Q: What surface of the target does this binder cover?

A: It covers a patch of strands on a bacterial nitrogen fixation protein, along with neighbouring loops and helical residues. The patch mixes hydrophobic and charged side chains. All structures and outcomes here are computed, not measured.

Q: The target sequence is: MAEQLIAVAVANDGTIAAHAGRALQWQVYAILGEAAPCLAWTLDLTRFGCLHEWHVRGDGDRHPLHFVDIAVAASAGEGVRRRLQQRETELITTREADPIQAITAYLEGSLPKGLPHEKVACHSH

The starting 64-residue minibinder is: SMLQRIMDQIEYLIGKAEDKKKARRKVDEVFDKYLKKYGKLTPRVRIFAGFEAIQILLQLIKNQ

A model of the two together, with the target as the first chain:
Amino acid sequence: MAEQLIAVAVANDGTIAAHAGRALQWQVYAILGEAAPCLAWTLDLTRFGCLHEWHVRGDGDRHPLHFVDIAVAASAGEGVRRRLQQRETELITTREADPIQAITAYLEGSLPKGLPHEKVACHSH
Amino acid sequence: SMLQRIMDQIEYLIGKAEDKKKARRKVDEVFDKYLKKYGKLTPRVRIFAGFEAIQILLQLIKNQ
Repeated sequence: MAEQLIAVAVANDGTIAAHAGRALQWQVYAILGEAAPCLAWTLDLTRFGCLHEWHVRGDGDRHPLHFVDIAVAASAGEGVRRRLQQRETELITTREADPIQAITAYLEGSLPKGLPHEKVACHSH
Repeated sequence: SMLQRIMDQIEYLIGKAEDKKKARRKVDEVFDKYLKKYGKLTPRVRIFAGFEAIQILLQLIKNQ
């Protein structure tokens, strides 16, 4: 089994965040052979900028997440997905709310798909 | 490999620091801390040390 770094966007309550590009907190899990996923790093982007802000800058700097294999969120815009793929990071969306369950289901091939990306947050009336 | 990517990220961040000697010293201090705590820098220990080094470098760069 290949070793993998899987980053999961999380909301304040620890559930998977709605939008990959706007998430300010990420949990990075190390997958090391047959062992359970190991939470190796918790990244707070409040001071560094979310993926969207970083990608919009276009200055060539690496985002702190550009070295992970897989990014997980409930939804993601096409621009964020494309830019992550340019850095060899696959973006996966899911309706699953729990980070560990999402990683486990992904590795088993049973992960529920996420929702289409919408601008709901931008239109919270 | 996972460890290679972590080490590559560390070198990238050192390259962004204004004082590269200081940045490299802070990374060395992290790895030395883990060596003293665990007795050996096994691949697993290096992964955790590597993430702590990345965190320290990000904070250094943000503060400069």

In the first round, does Gln59→Pro in the binder improve binding?

A: No, predicted binding is far worse. Gln59, in helix 3, has no stable target contact, yet with proline the binder cannot be placed reliably. Proline lacks a backbone amide hydrogen and probably disrupts the helix.

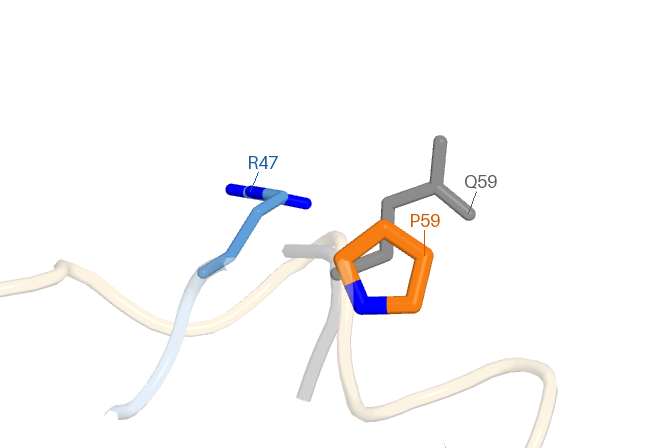
Gln59→Pro near target Arg47, with the old side chain gray, the new one orange and the target residue blue. Here and below, any dashes link polar atoms that lie close in one sampled model; the text follows the consensus of the predictions, so the two can differ.

Q: Say we put Arg5→Gln into the binder. Gain, loss, or no real change?

A: A large predicted loss. Arg5, in helix 1, forms a salt bridge with target Asp69 and a hydrogen bond to the backbone of target Phe67. The variant has no dependable binding mode, perhaps because glutamine is shorter and uncharged.

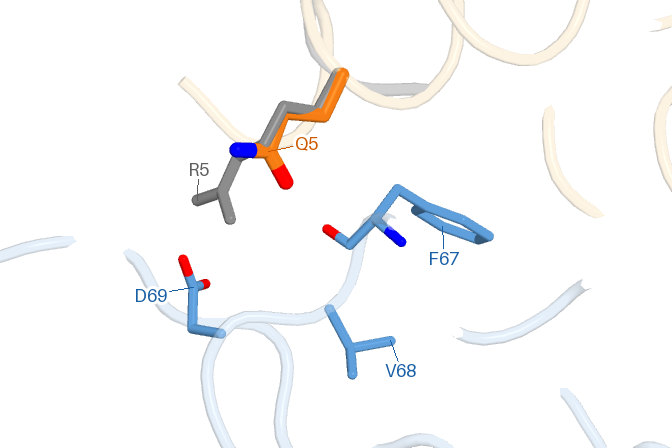
Arg5→Gln laid onto the earlier pose, with target Phe67, Val68 and Asp69.

Q: Is Gln59→Trp favourable or unfavourable?

A: Strongly favourable in the prediction, and it is carried forward. Where glutamine has no lasting partner, tryptophan rests against target Arg47 and Phe48. Its broad ring seems to extend the interface onto this loop.

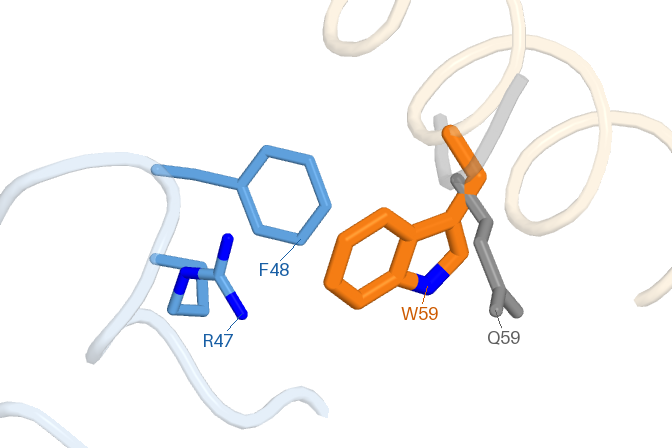
Gln59→Trp with target Arg47 and Phe48.

Q: Building on that design, does Ile54→Leu improve binding?

A: No, it makes modelled binding much worse. Ile54, in helix 3, sits against target Trp41 and Phe67, while the leucine variant has no convincing placement. Both residues are hydrophobic and equal in size, so the position of the branch may matter.

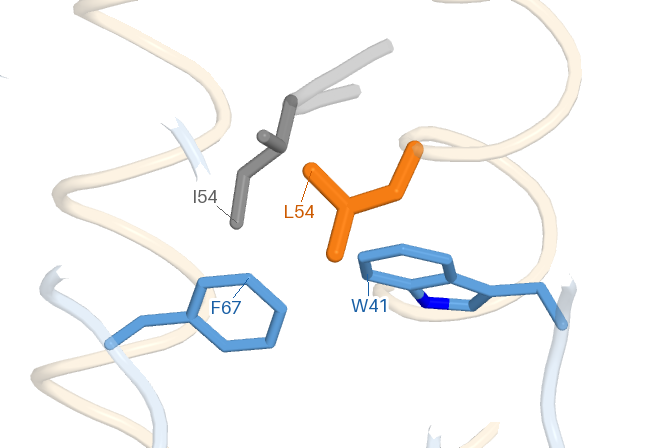
Ile54→Leu with target Trp41 and Phe67.

Q: Suppose the binder gets Arg5→Trp. Gain, loss, or little change?

A: A large computed loss. Arginine's links to target Asp69 and Phe67 give way to an uncertain complex. Bulk apparently cannot replace a positive charge with several hydrogen-bond donors.

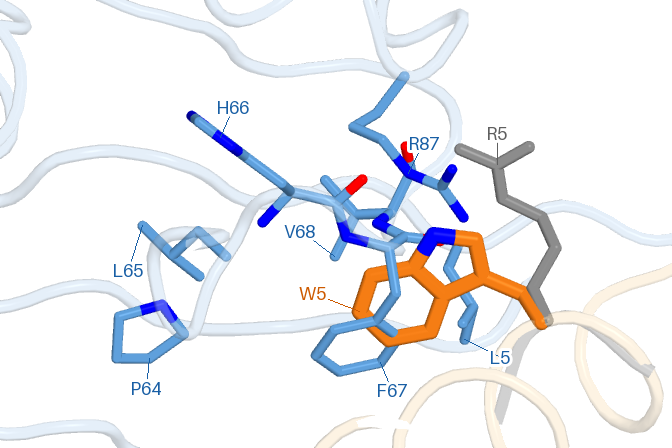
Arg5→Trp laid onto the earlier pose, with target residues including Leu5, His66, Phe67 and Val68.

Q: Would Tyr12→Lys be favourable or unfavourable?

A: Neither; the prediction looks neutral, so tyrosine stays. Tyr12, in helix 1, lies against target Arg62 and hydrogen-bonds to its backbone, whereas lysine finds no steady partner. The binder shifts, losing hydrogen bonds from its Arg5 and Gln9 but gaining contacts such as its Leu13 with target Phe67. These changes may cancel out.

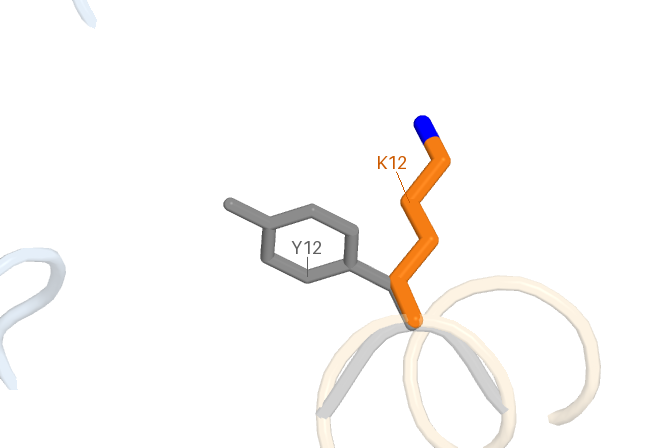
Tyr12→Lys, with the old binder laid onto the new pose and no target residue close enough to draw.

Q: Does Phe51→Gly improve binding?

A: No, predicted binding falls sharply. Phe51, in helix 3, contacts target Leu5, Val28, Ala40, Trp41 and Phe67; glycine only grazes Trp41. Binder Ile54, Gln55 and Leu58 also lose their hold on that tryptophan, although Arg5 gains polar contacts. Removing the ring probably leaves a hydrophobic gap.

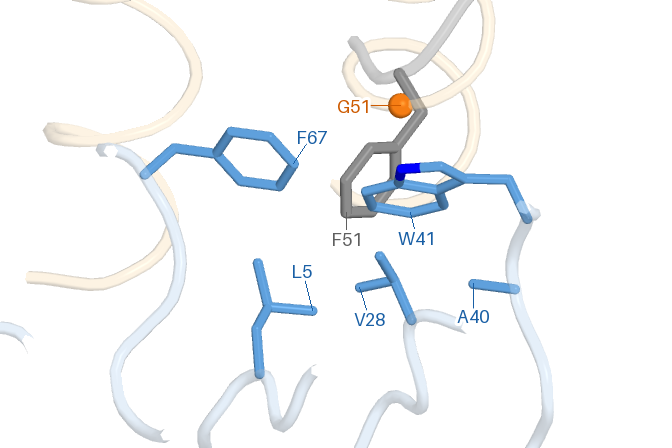
Phe51→Gly with target Leu5, Val28, Ala40, Trp41 and Phe67.

Q: Say we introduce Tyr12→Asp. Gain, loss, or no real change?

A: A large loss is predicted. Tyrosine engages target Arg62, but the aspartate variant has no reliable bound position. Since lysine is tolerated here, repulsion from nearby target Asp61 is a likelier cause than the missing ring.

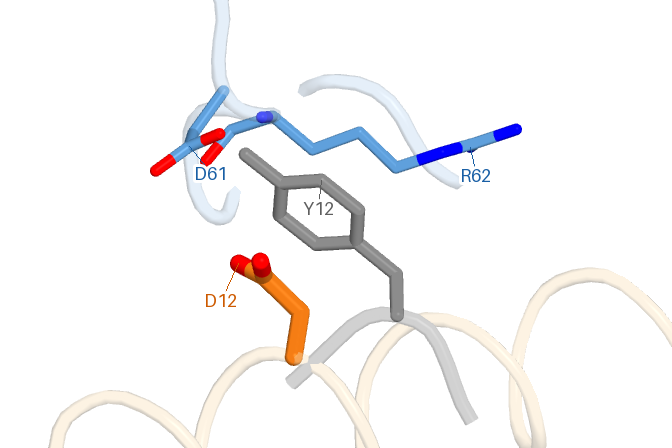
Tyr12→Asp with target Asp61 and Arg62.

Q: Is Gln9→Glu favourable or unfavourable?

A: Very unfavourable for computed binding. Gln9, in helix 1, hydrogen-bonds to target Arg62 and touches Phe67. With glutamate, no trustworthy arrangement emerges. It could in principle pair with that arginine, but burying a charge beside the aromatic ring may cost more.

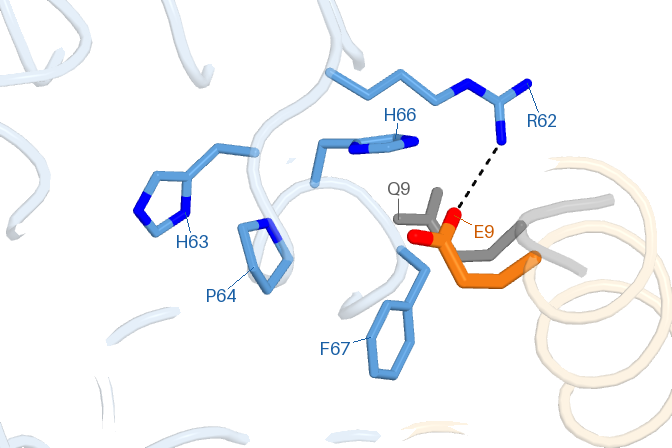
Gln9→Glu with target Arg62, His63, Pro64, His66 and Phe67.

Q: Does Tyr12→Trp improve binding?

A: Yes, predicted binding improves greatly, and Trp12 joins Trp59 in the best design so far. Tyrosine reaches only target Arg62, while tryptophan also meets target Phe48, Pro64 and Phe67, plausibly burying more hydrophobic surface. Meanwhile, binder Arg5 trades its hydrogen bond to the target backbone at Phe67 for ones at His66 and Glu88, and binder Gln9 loses its bond to target Arg62.

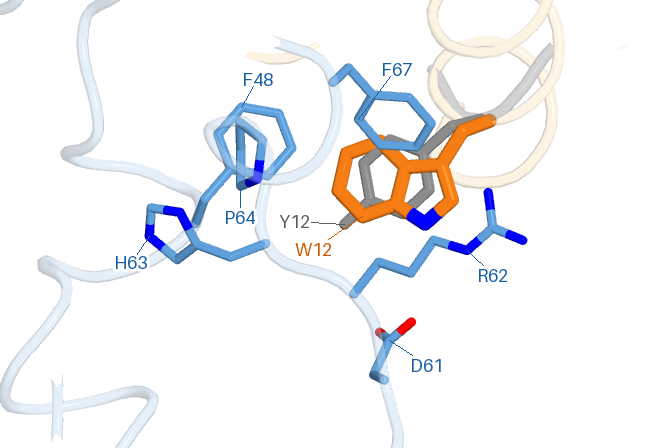
Tyr12→Trp, with the old binder laid onto the new pose, near target Phe48, Arg62, Pro64 and Phe67.

Q: Suppose we add Arg5→Leu. Gain, loss, or little change?

A: A large modelled loss. Arg5 now hydrogen-bonds to the target backbone at His66, Val68 and Glu88 and pairs with Asp69. Leucine can do neither, which probably explains why the variant cannot be positioned with confidence.

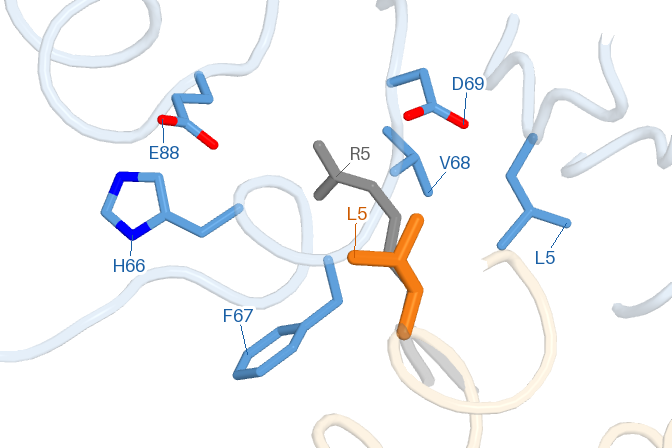
Arg5→Leu laid onto the earlier pose, with target residues including His66, Val68, Asp69 and Glu88.

Q: Would you call Gln9→Phe favourable or unfavourable?

A: Favourable in the prediction, so it is kept. Glutamine at this stage hydrogen-bonds to the backbone of target Pro64 and touches Phe67. Phenylalanine nestles against both and reaches target Trp41. That hydrophobic fit seems to outweigh the lost hydrogen bonds, including those from binder Gln55 to target Thr42.

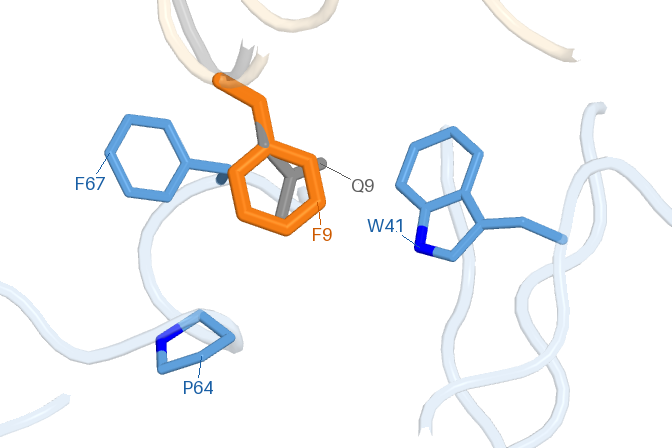
Gln9→Phe with target Trp41, Pro64 and Phe67.

Q: Does Ile61→Leu improve binding?

A: No, it is predicted to be roughly neutral, and isoleucine stays. Ile61, in helix 3, leans on target Phe48, while leucine only brushes that residue and Arg47. This contact may contribute little.

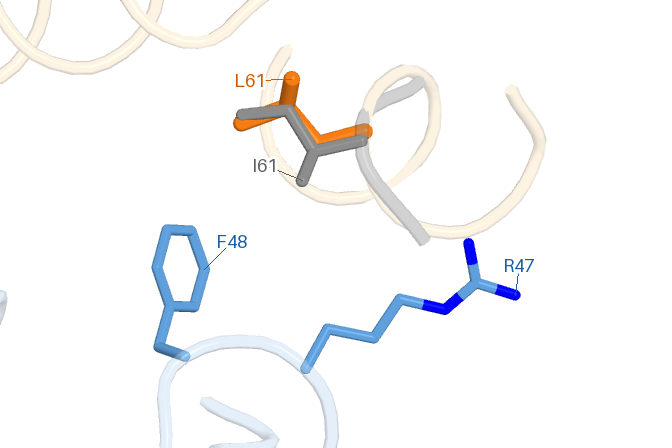
Ile61→Leu with target Arg47 and Phe48.

Q: Say we make Phe51→Ile. Gain, loss, or no real change?

A: No real change is expected, so phenylalanine remains. Isoleucine keeps the contacts with target Ala40 and Trp41 but loses Ala30, while other contacts come and go elsewhere. Set beside the glycine round, this suggests that hydrophobic bulk matters here more than aromaticity.

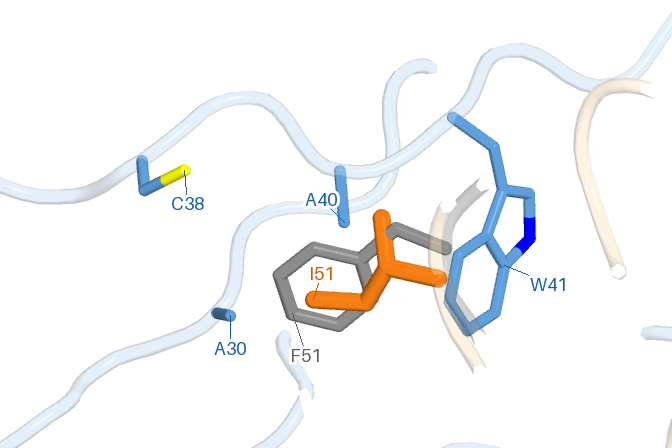
Phe51→Ile with target Ala30, Cys38, Ala40 and Trp41.

Q: Is Phe48→Tyr, at the binder's own position 48, favourable or unfavourable?

A: Neither; computed binding is about the same, and the edit is dropped. Either ring on helix 3 lies against target Leu32, and the added hydroxyl finds no evident partner.

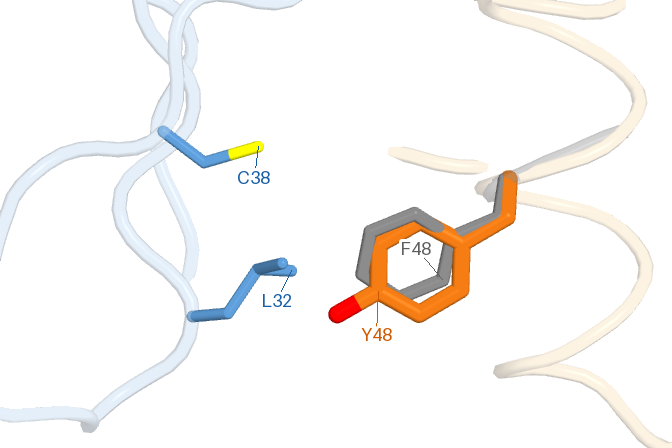
Binder Phe48→Tyr with target Leu32 and Cys38.

Q: Does Gln55→His improve binding?

A: No, the prediction is roughly neutral, so glutamine stays. Gln55, in helix 3, touches target Trp41, whereas histidine makes no persistent contact. Other binder residues may cover that tryptophan well enough.

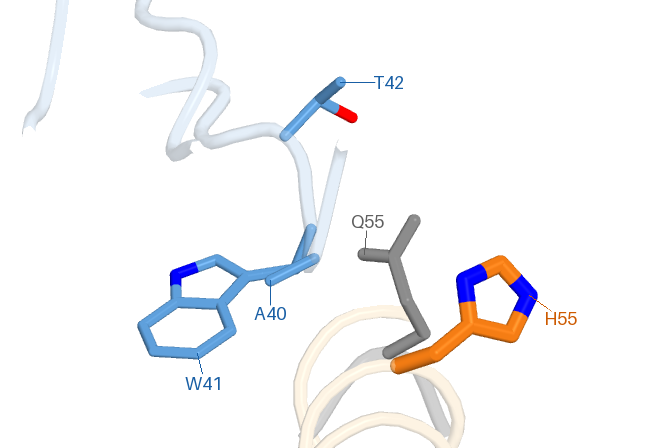
Gln55→His with target Ala40, Trp41 and Thr42.

Q: Which design comes out best overall?

A: The one carrying Gln9→Phe, Tyr12→Trp and Gln59→Trp. Its predicted binding is far better than the starting design's, and its interface is modelled with confidence.

Its sequence is: SMLQRIMDFIEWLIGKAEDKKKARRKVDEVFDKYLKKYGKLTPRVRIFAGFEAIQILLWLIKNQ

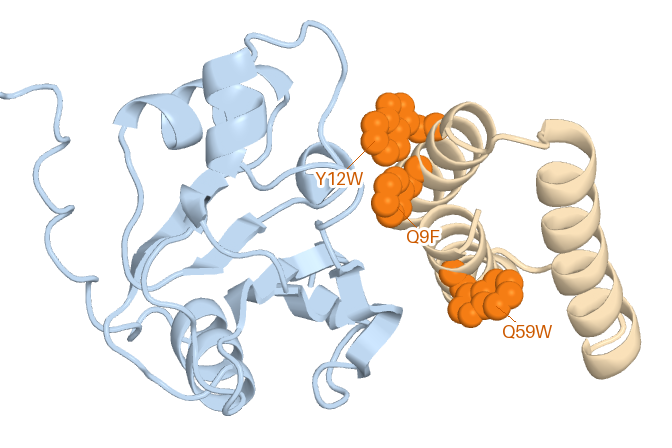
The final complex, with the target pale blue, the binder pale orange and the changed side chains as orange spheres.

Q: What does this target want from a binder?

A: The predictions favour hydrophobic cover over target Trp41, Phe48, Pro64 and Phe67. Helix 1 supplies large aromatics at binder positions 9 and 12. Helix 3 supplies isoleucine at 54, Leu58, and a bulky hydrophobe at 51, either phenylalanine or isoleucine. Tryptophan is also favoured at 59, although its loop contacts do not persist in the final model, so the reason is uncertain.

They also favour arginine at binder position 5, pairing with target Asp69 and bonding to the nearby backbone. Binder Lys16 and Lys62 form salt bridges with target Asp61 and Asp44, respectively, but like Leu58 they are untested. The edits at binder positions 48, 55 and 61 make little predicted difference.

The predictions argue against replacing binder Arg5, putting acidic residues at 9 or 12, stripping the side chain from 51, or placing proline at 59. Even a swap as mild as isoleucine to leucine is strongly disfavoured at 54.